Designing a small helical binder against a MoaD family protein

Our target today is a MoaD family protein from the TACK group of archaea, and our binder is a 67-residue minibinder. MoaD proteins are small ubiquitin-like proteins, best known as sulfur carriers in molybdenum cofactor synthesis. Here are the two chains we start from.

Target sequence: MRVKVKTFATLRDITGGIIHDIEVRDGSKLRDVLEEVFNLYPDLRDEVLDDEGSLKSGYRLLVNGREATHIGGFDLEVKDGDVIALFPPVAGG

Starting binder sequence: MDVEKLSPKEAIKEIRKVFKAILKKGEYTKEEIELIEDLIDRLYGSGLKSTATQYANYLAKVARLNQ

Predicted starting complex, target first:
Amino acid sequence: MRVKVKTFATLRDITGGIIHDIEVRDGSKLRDVLEEVFNLYPDLRDEVLDDEGSLKSGYRLLVNGREATHIGGFDLEVKDGDVIALFPPVAGG
Amino acid sequence: MDVEKLSPKEAIKEIRKVFKAILKKGEYTKEEIELIEDLIDRLYGSGLKSTATQYANYLAKVARLNQ
């Protein structure tokens, strides 16, 4: 199955300013999608994940316009055609 | 909609239109979110990085408030 990963603001500078199409196996989780993205863009992993592999504070991760932490987080099963969007923290003001 | 055919000024107008519709009805569709995301990406790629970033921050806020 195929999902889209979109990065915004300064994260777009890391990925080269493109919206990514990611292919994963049926039954894959959001963490598997993110791992594929991080394999393509290693600097993105260090920007958005802490040393424990969790999303850093202030980063936002949406799946189809809904915040992922409220619908299963990294354990969320992704579906064909899902759109994942990743946002950095808002700069102080 | 083909966002690549819009001028940056037209893209900003369309973003504002879709956000206004979402706020008025208090809900949004996947298609509305994807359109806004694609318009923001176009603005960033056109060189309007600060403007695109402001809309991206607002989109994330709207999504959080509609949980």
């Amino acid at each position: 199955m195929r999902v889209k990963v979109k990065t915004f603001a300064t994260l777009r500078d890391i990925t080269g300013g493109i919206i990514h199409d990611i292919e994963v196996r049926d039954g894959s989780k959001l963490r598997d999608v993110l791992e594929e993205v991080f394999n393509l863009y290693p600097d993105l992993r260090d920007e958005v994940l802490d040393d424990e592999g969790s999303l850093k504070s202030g980063y936002r991760l949406l799946v189809n316009g809904r915040e992922a932490t409220h619908i299963g987080g990294f354990d969320l099963e992704v579906k064909d055609g899902d759109v994942i969007a990743l946002f950095p923290p808002v700069a102080g003001g | 909609m083909d966002v690549e055919k819009l001028s940056p000024k037209e893209a900003i107008k369309e973003i504002r239109k879709v956000f206004k519709a979402i706020l008025k009805k208090g809900e949004y569709t996947k298609e509305e979110i994807e359109l806004i995301e694609d318009l923001i990406d176009r603005l960033y790629g056109s060189g309007l990085k600060s403007t695109a970033t402001q809309y991206a921050n607002y989109l994330a806020k709207v999504a959080r408030l509609n949980q």

Everything I show is computed, not measured: the structures are predictions, and each change in binding reflects how favorably a structure prediction model rates that variant's interface.

In the starting model, helices 2 and 3 of the binder lie against the target. The target offers a greasy patch around F8, F87 and V90, and around it a good deal of charge: K6 and R12 on one side, R60 on another. Near G65 and G81 it exposes backbone that can hydrogen bond. On the binder, E37 and D38 pair with the target's K6, D41 pairs with R12, and Y44 reaches A9, R12 and D13. A56 and A60 sit against F87. We'll edit the binder, always working from the best design so far.

The first design carries two edits, I to V at position 33 and K to T at position 61. I33, on helix 2, packs against the target's G65; K61, on helix 3, has no steady target contact. As a variant of the starting design, this pair is predicted to be a stronger binder of the target, so both edits are carried forward. V33 still packs on G65, while T61 only grazes R60, and Q67 of the binder lets go of E67. One possible reason is that losing the lysine removes a positive charge from the neighborhood of R60, but the edits came together.

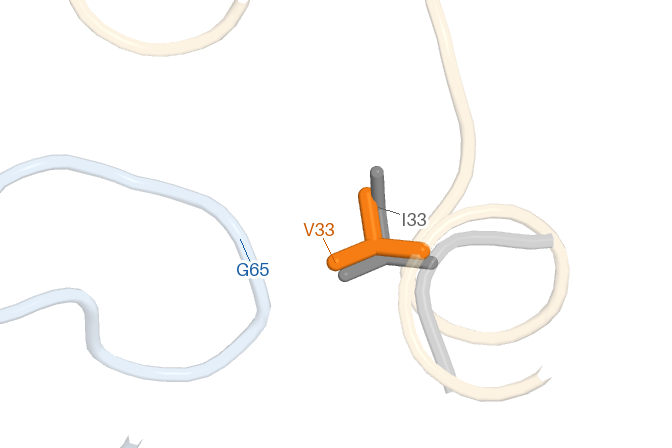
Close-up of I to V at position 33 near the target's G65, with the old side chain in gray, the new one in orange and the target in blue. The close-ups each come from a single predicted structure, whose polar contacts are dashed; the text follows the consensus of the predictions, so the two can differ.

Next come four edits: E to L at 37, Y to F at 44, T to Y at 53 and A to V at 56. On helix 2, E37 packs on K6 and F8 and pairs with K6, while Y44 hydrogen bonds to D13 and the backbone of A9. On helix 3, T53 touches A9, and A56 touches F8 and F87. Shown here is the binder carrying all four, which is modelled to outperform the best design so far, and it takes over that role. The pose shifts. L37 now packs on F8 and A85, F44 on F8, A9 and F87, and V56 on F87. Y53 packs on V90 and hydrogen bonds to the backbone of P88 and P89. Elsewhere, Y28 moves its hydrogen bond to the backbone of N64, and K30 moves its own to D80. The likely theme is more apolar surface against an apolar patch, though we can't divide the credit.

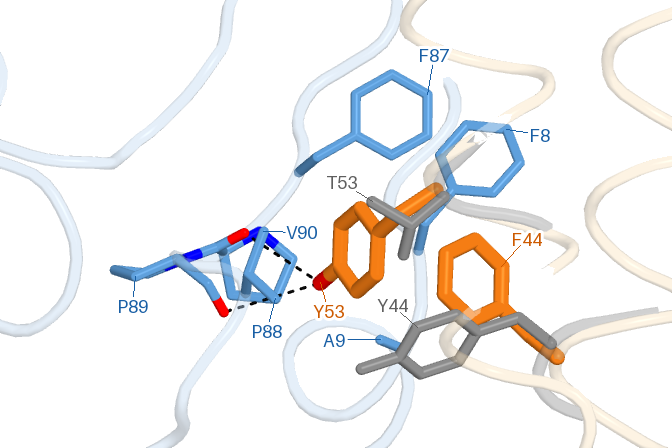
Close-up of Y to F at position 44 and T to Y at position 53, the old binder laid onto the new pose, with the target's F8, A9, F87, P88, P89 and V90.

Now V to I at 3, L to D at 37, D to E at 41 and N to Y at 57. V3, in a loop, has no steady target contact. L37 packs on F8 and A85, D41 packs on F8 and R12 and pairs with R12, and N57, on helix 3, hydrogen bonds to R60. In terms of predicted binding, this combination is a large step backward from the best design so far, and we leave it behind. The model no longer settles on a clear placement, so there are no new contacts to read. A likely contributor is D37, which would set a charge against F8 and A85.

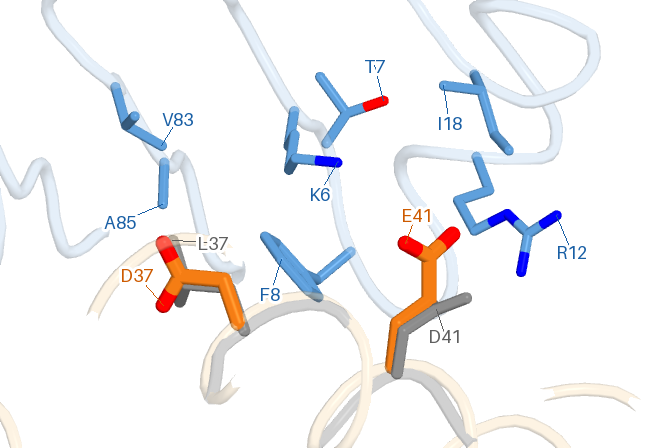
Close-up of L to D at position 37 and D to E at position 41, the variant laid onto the earlier design's pose, with the target's K6, F8, R12 and A85 among the residues drawn.

The next design has Y to R at 28, K to S at 30, L to A at 37 and F to E at 44. Y28, in the loop before helix 2, hydrogen bonds to the backbone of N64. K30 packs on N64, G81 and D82, hydrogen bonds to the backbone of D80 and pairs with D82. L37 and F44 both sit on the greasy patch. Under these four edits, the computed affinity of the binder moves sharply downward, and the best design stays put. Again the binding pose is too uncertain to interpret. E44 would bring a negative charge to F8, A9 and F87, which plausibly hurts, but nothing here separates it from the other three.

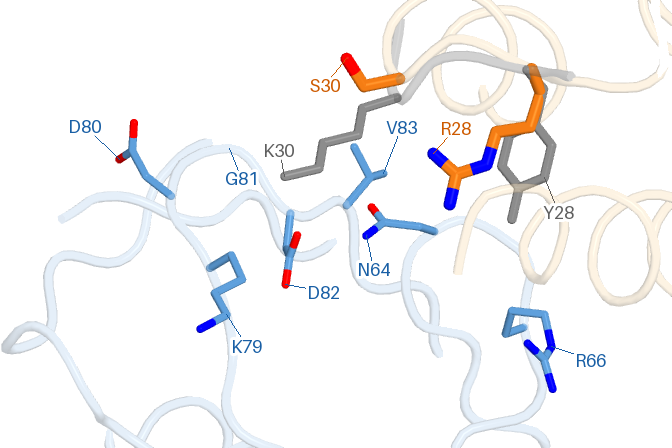
Close-up of Y to R at position 28 and K to S at position 30, the variant laid onto the earlier design's pose, with the target's N64, D80, G81 and D82 among the residues drawn.

Here is a single edit, I to A at position 22. I22 is on helix 1 and has no steady contact with the target. Compared with the best design so far, the edit is predicted to reduce affinity for the target, and by a lot, so I22 stays. A22 doesn't touch the target either; the one contact lost is Y28's hydrogen bond to the backbone of N64. That hardly accounts for so large a drop. Perhaps the smaller side chain weakens packing within the binder itself, but the contacts can't show that.

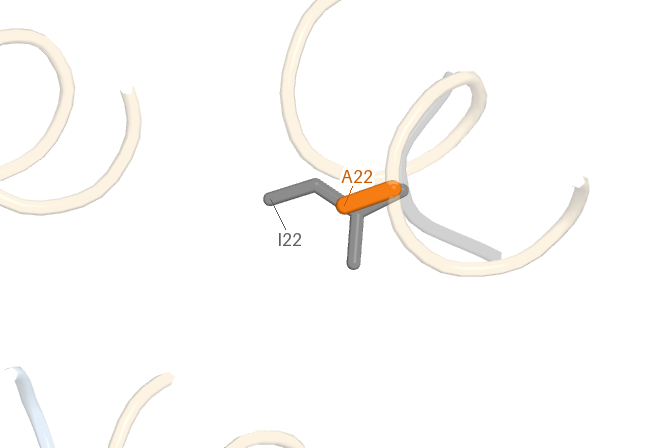
Close-up of I to A at position 22 on helix 1, where no target residue is close enough to be drawn.

Another single edit: K to M at 30, the helix 2 lysine that touches N64, G81 and D82, bonds to the backbone of D80 and pairs with D82. K to M within the binding region strongly disfavors binding in the model, and we keep the lysine. M30 packs on N64 and V83, but the hydrogen bond and the salt bridge are gone, and the binder's E34 loses its contact with K6. The simple reading is that an uncharged side chain can't pair with D82.

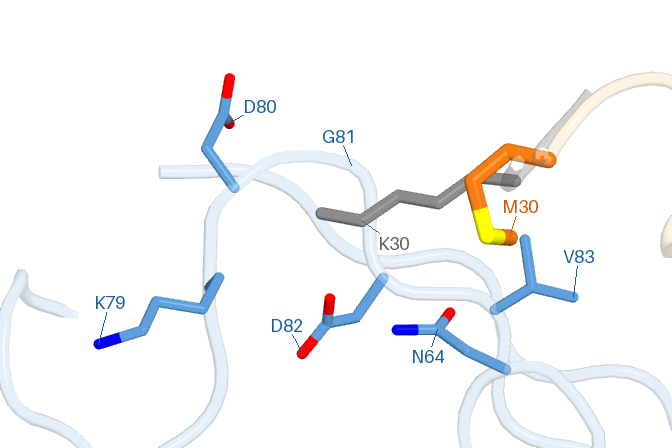
Close-up of K to M at position 30, with the target's N64, D80, G81, D82 and V83 among the residues drawn.

Now D to N at 41 with A to R at 63. D41 packs on F8 and R12 and pairs with R12; A63, on helix 3, packs on G65 and R66. As a variant of the best design so far, this one is predicted to be a far weaker binder of the target, and it isn't adopted. N41 keeps the packing but loses the salt bridge, R63 finds no steady contact, and E34 comes away from V83. Neutral asparagine can't pair with R12 as aspartate does, which may be part of it; how much belongs to R63 we can't say.

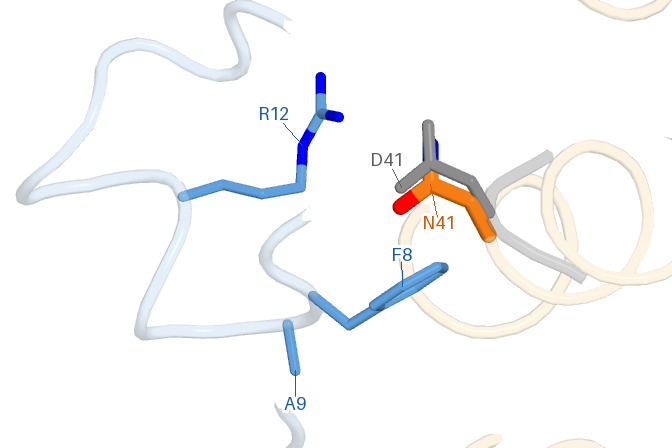
Close-up of D to N at position 41, with the target's F8, A9 and R12.

Staying at position 41, we try D to P alone. The residue it replaces is that same aspartate, in the middle of helix 2, against F8 and R12. Shown here is the binder carrying proline, which is expected to underperform the best design so far, so D41 remains. P41 touches F8 but not R12. L37 picks up contacts with K6 and F87, while F44 loses F87 and Y53 loses its hydrogen bond to the backbone of P88. Proline brings no charge to pair with R12, and that probably matters here.

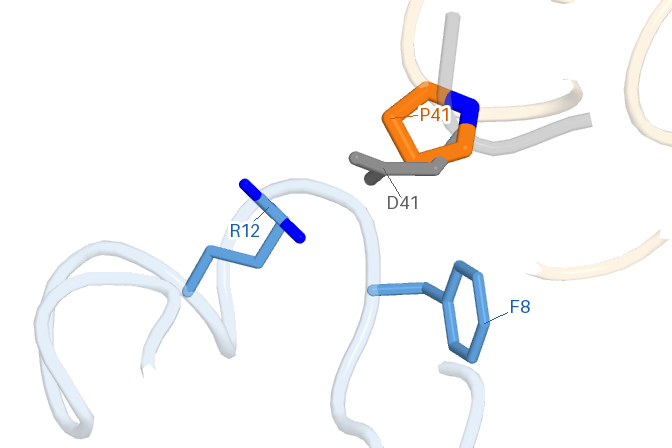
Close-up of D to P at position 41, with the target's F8 and R12.

This design combines K to Y at 30, L to I at 37, Y to F at 53 and N to Q at 57. The old residues are the lysine paired with D82, the leucine on F8 and A85, the tyrosine bonded to the backbone of P88 and P89, and the asparagine bonded to R60. In terms of binding, the set is computed to be a large step backward from the best design so far, and none of it is kept. No dependable interface comes out of the model. F53 lacks the hydroxyl that tyrosine uses for its hydrogen bonds, one plausible cost among four.

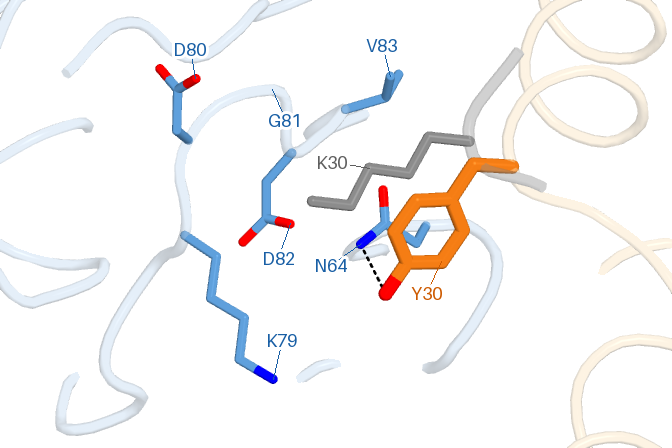
Close-up of K to Y at position 30, with the target's N64, D80, G81 and D82 among the residues drawn.

Next, D to E at 38, Y to K at 53, V to H at 56 and A to S at 63. D38, on helix 2, pairs with K6. The other three are on helix 3: Y53 on V90 and the backbone of P88 and P89, V56 on F87, and A63 on G65 and R66. Under these edits, the predicted affinity of the binder moves far downward, and we return to the best design. The placement is again unclear. Polar or charged side chains at 53 and 56 probably suit V90 and F87 poorly, though the four edits can't be untangled.

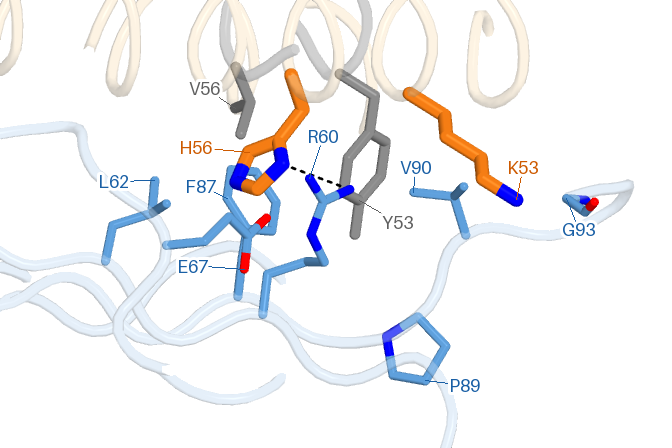
Close-up of Y to K at position 53 and V to H at position 56, with the target's F87, P89 and V90 among the residues drawn.

Let's take K to Y at position 30 by itself, again replacing the lysine that packs on N64, G81 and D82, bonds to the backbone of D80 and pairs with D82. This edit, compared with the best design so far, is predicted to reduce affinity for the target, so the lysine stays. Y30 makes a hydrogen bond to N64 and packs on N64 and G81, but it no longer engages D80 or D82, and E34 loses V83. A new hydrogen bond apparently doesn't make up for the missing positive charge.

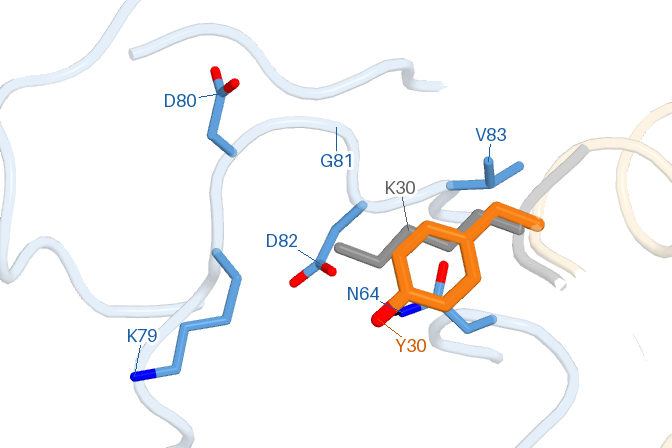
Close-up of K to Y at position 30 as a single edit, with the target's N64, D80, G81 and D82 among the residues drawn.

Now K to R at 30, L to I at 37, Y to H at 53 and V to E at 56. The old side chains are K30 by D82, L37 on F8 and A85, Y53 by P88, P89 and V90, and V56 on F87. This combination within the binding region strongly disfavors binding in the model, and it is dropped. No clear pose emerges. Arginine keeps the positive charge at 30, so a likelier problem is E56, which would point a negative charge at the aromatic F87.

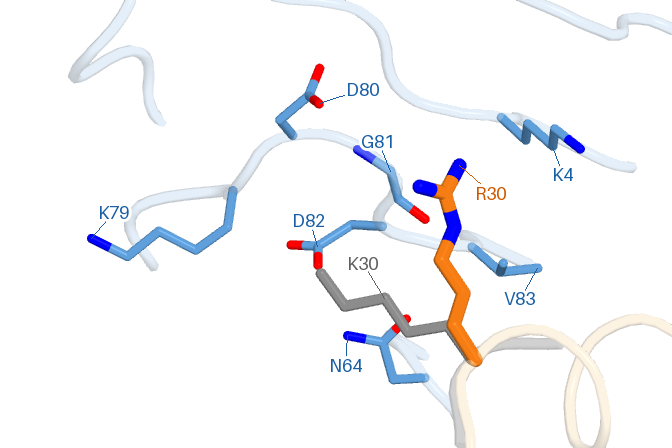
Close-up of K to R at position 30, the variant laid onto the earlier design's pose, with the target's K4, N64, D80 and D82 among the residues drawn.

Two edits on helix 2 follow, E to V at 34 and D to E at 41. E34 packs on K4, K6 and V83 and pairs with both lysines; D41 packs on F8 and R12 and pairs with R12. As a variant of the best design so far, this is modelled as a weaker binder of the target, and the old pair stays. V34 keeps only V83, whereas E41 retains every contact D41 had. That makes the lost charge opposite K4 and K6 the likelier cause, without proving it.

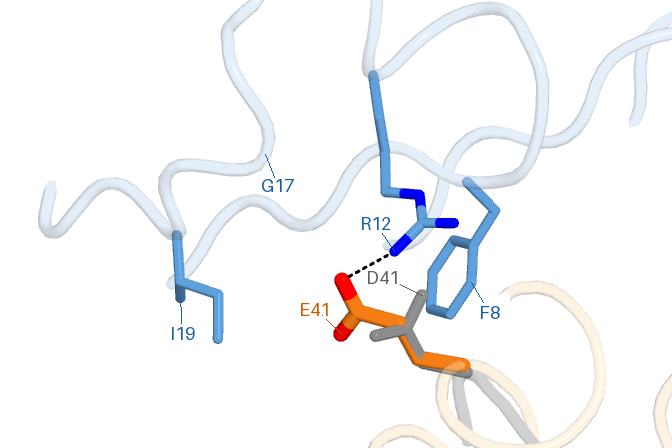
Close-up of D to E at position 41, with the target's F8 and R12 among the residues drawn.

Here we have V to A at 33 and L to M at 59. V33, on helix 2, now packs on N64, and L59, on helix 3, packs on G65. Shown here is the binder with both edits, which is predicted to fall far short of the best design so far, so neither is adopted. Yet A33 still touches N64, M59 still touches G65, and L37 even gains F87. The contacts don't explain the drop.

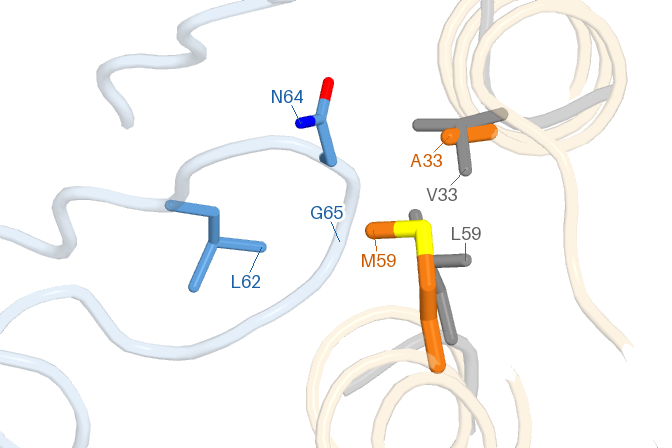
Close-up of V to A at position 33 and L to M at position 59, with the target's L62, N64 and G65.

Next is G to Q at position 45, alone. G45 lies near the end of helix 2 and has no steady target contact. In terms of binding, glutamine is predicted to be an improvement over the best design so far, and it is carried forward. Q45 hydrogen bonds to R12 and packs on it, and L37 now touches K6 as well. A polar amide gives R12 a partner that glycine, with no side chain, couldn't offer.

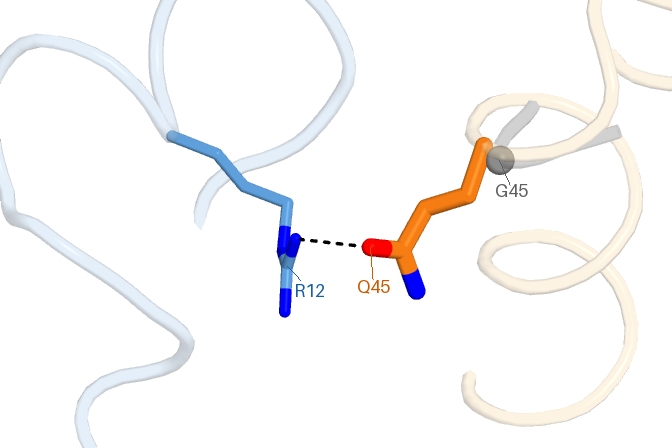
Close-up of G to Q at position 45, with the target's R12.

With Q45 in place, we try A to S at 21, on helix 1, where the alanine has no steady target contact. Under this edit, the computed affinity of the binder doesn't move, and we keep the alanine. S21 doesn't reach the target either, so a small change away from the interface passes almost unnoticed.

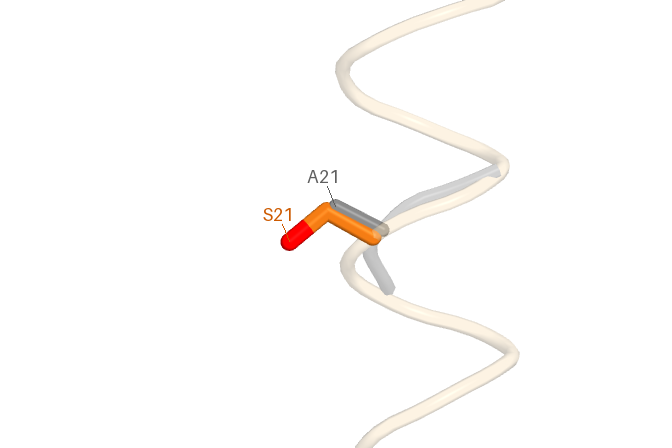
Close-up of A to S at position 21 on helix 1, where no target residue is close enough to be drawn.

The next pair is S to M at 46 and V to I at 56. S46, at the end of helix 2, has no steady target contact; V56 packs on F87. The pair, compared with the best design so far, is predicted to reduce affinity for the target, and it is not kept. M46 still makes no contact, and I56 still packs on F87. Y53 gains a hydrogen bond to the backbone of P89, but Q45 loses its hydrogen bond to R12 and E34 loses V83. The lost polar contact with R12 may matter, though we can't tell which edit caused it.

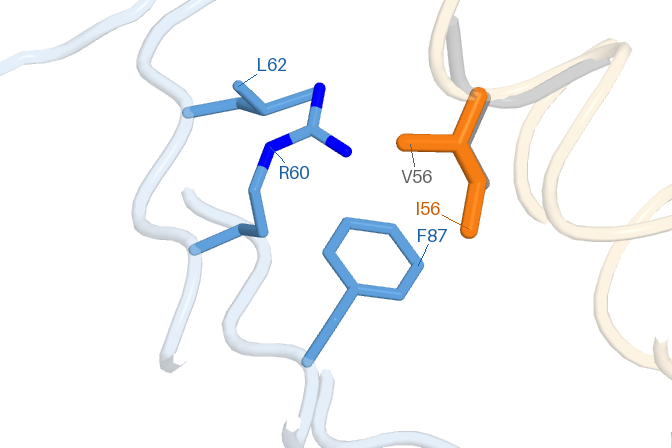
Close-up of V to I at position 56, with the target's R60, L62 and F87.

Finally, L to V at 37, F to Y at 44, Q to G at 45 and R to H at 64. L37 packs on K6, F8 and A85, F44 on F8, A9 and F87, and Q45 on R12, with a hydrogen bond; R64, on helix 3, has no steady contact. This set within the binding region is predicted to disfavor binding strongly, and the best design stands. V37 keeps its contacts, but Y44 holds only A9, G45 holds nothing, H64 still makes no steady contact, and D41 no longer packs on R12. V33 gains V83 and Y53 gains F87. Losing the polar contact at 45 is a likely part of the cost.

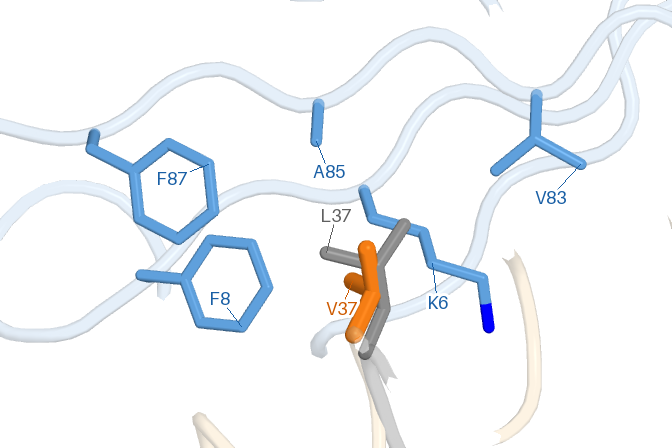
Close-up of L to V at position 37, with the target's K6, F8, V83, A85 and F87.

So the overall best is the design that took on G to Q at 45, on top of V33, L37, F44, Y53, V56 and T61. It is predicted to bind far better than the starting design.

Final binder sequence: MDVEKLSPKEAIKEIRKVFKAILKKGEYTKEEVELILDLIDRLFQSGLKSTAYQYVNYLATVARLNQ

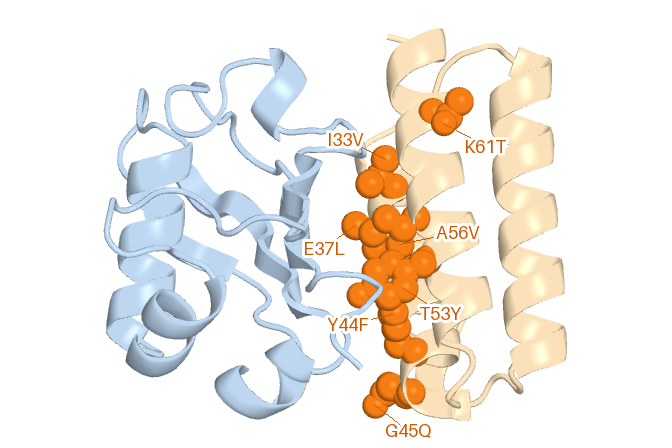
The whole final complex, target in pale blue and binder in pale orange, with the side chains that differ from the start as orange spheres.

What does this target want from a binder, as far as the predictions go? At its greasy patch of F8, A85, F87 and V90, they favor apolar or aromatic side chains: leucine at 37, phenylalanine at 44, tyrosine at 53 and valine at 56. These arrived together, and every later replacement there was tested in company, so the group is better supported than any one member. Charge at these positions is best avoided.

Around the patch, the predictions favor matched charge. Position 30 wants lysine facing D82: methionine and tyrosine each lose ground alone, while arginine was never tested alone. Position 41 wants an acid facing R12; proline is worse by itself, and glutamate, which keeps the contacts, remains an open question. E34 and D38 face the target's lysines and look worth keeping, on less direct evidence. Glutamine at 45 has the cleanest support, a single edit that adds a polar partner for R12.

Last, look beyond the contacts. I22 never touches the target, yet trimming it to alanine is predicted to be costly, while serine at 21 changes nothing. The predictions favor leaving I22 alone, and changing few positions at a time if you want to know why a design moves.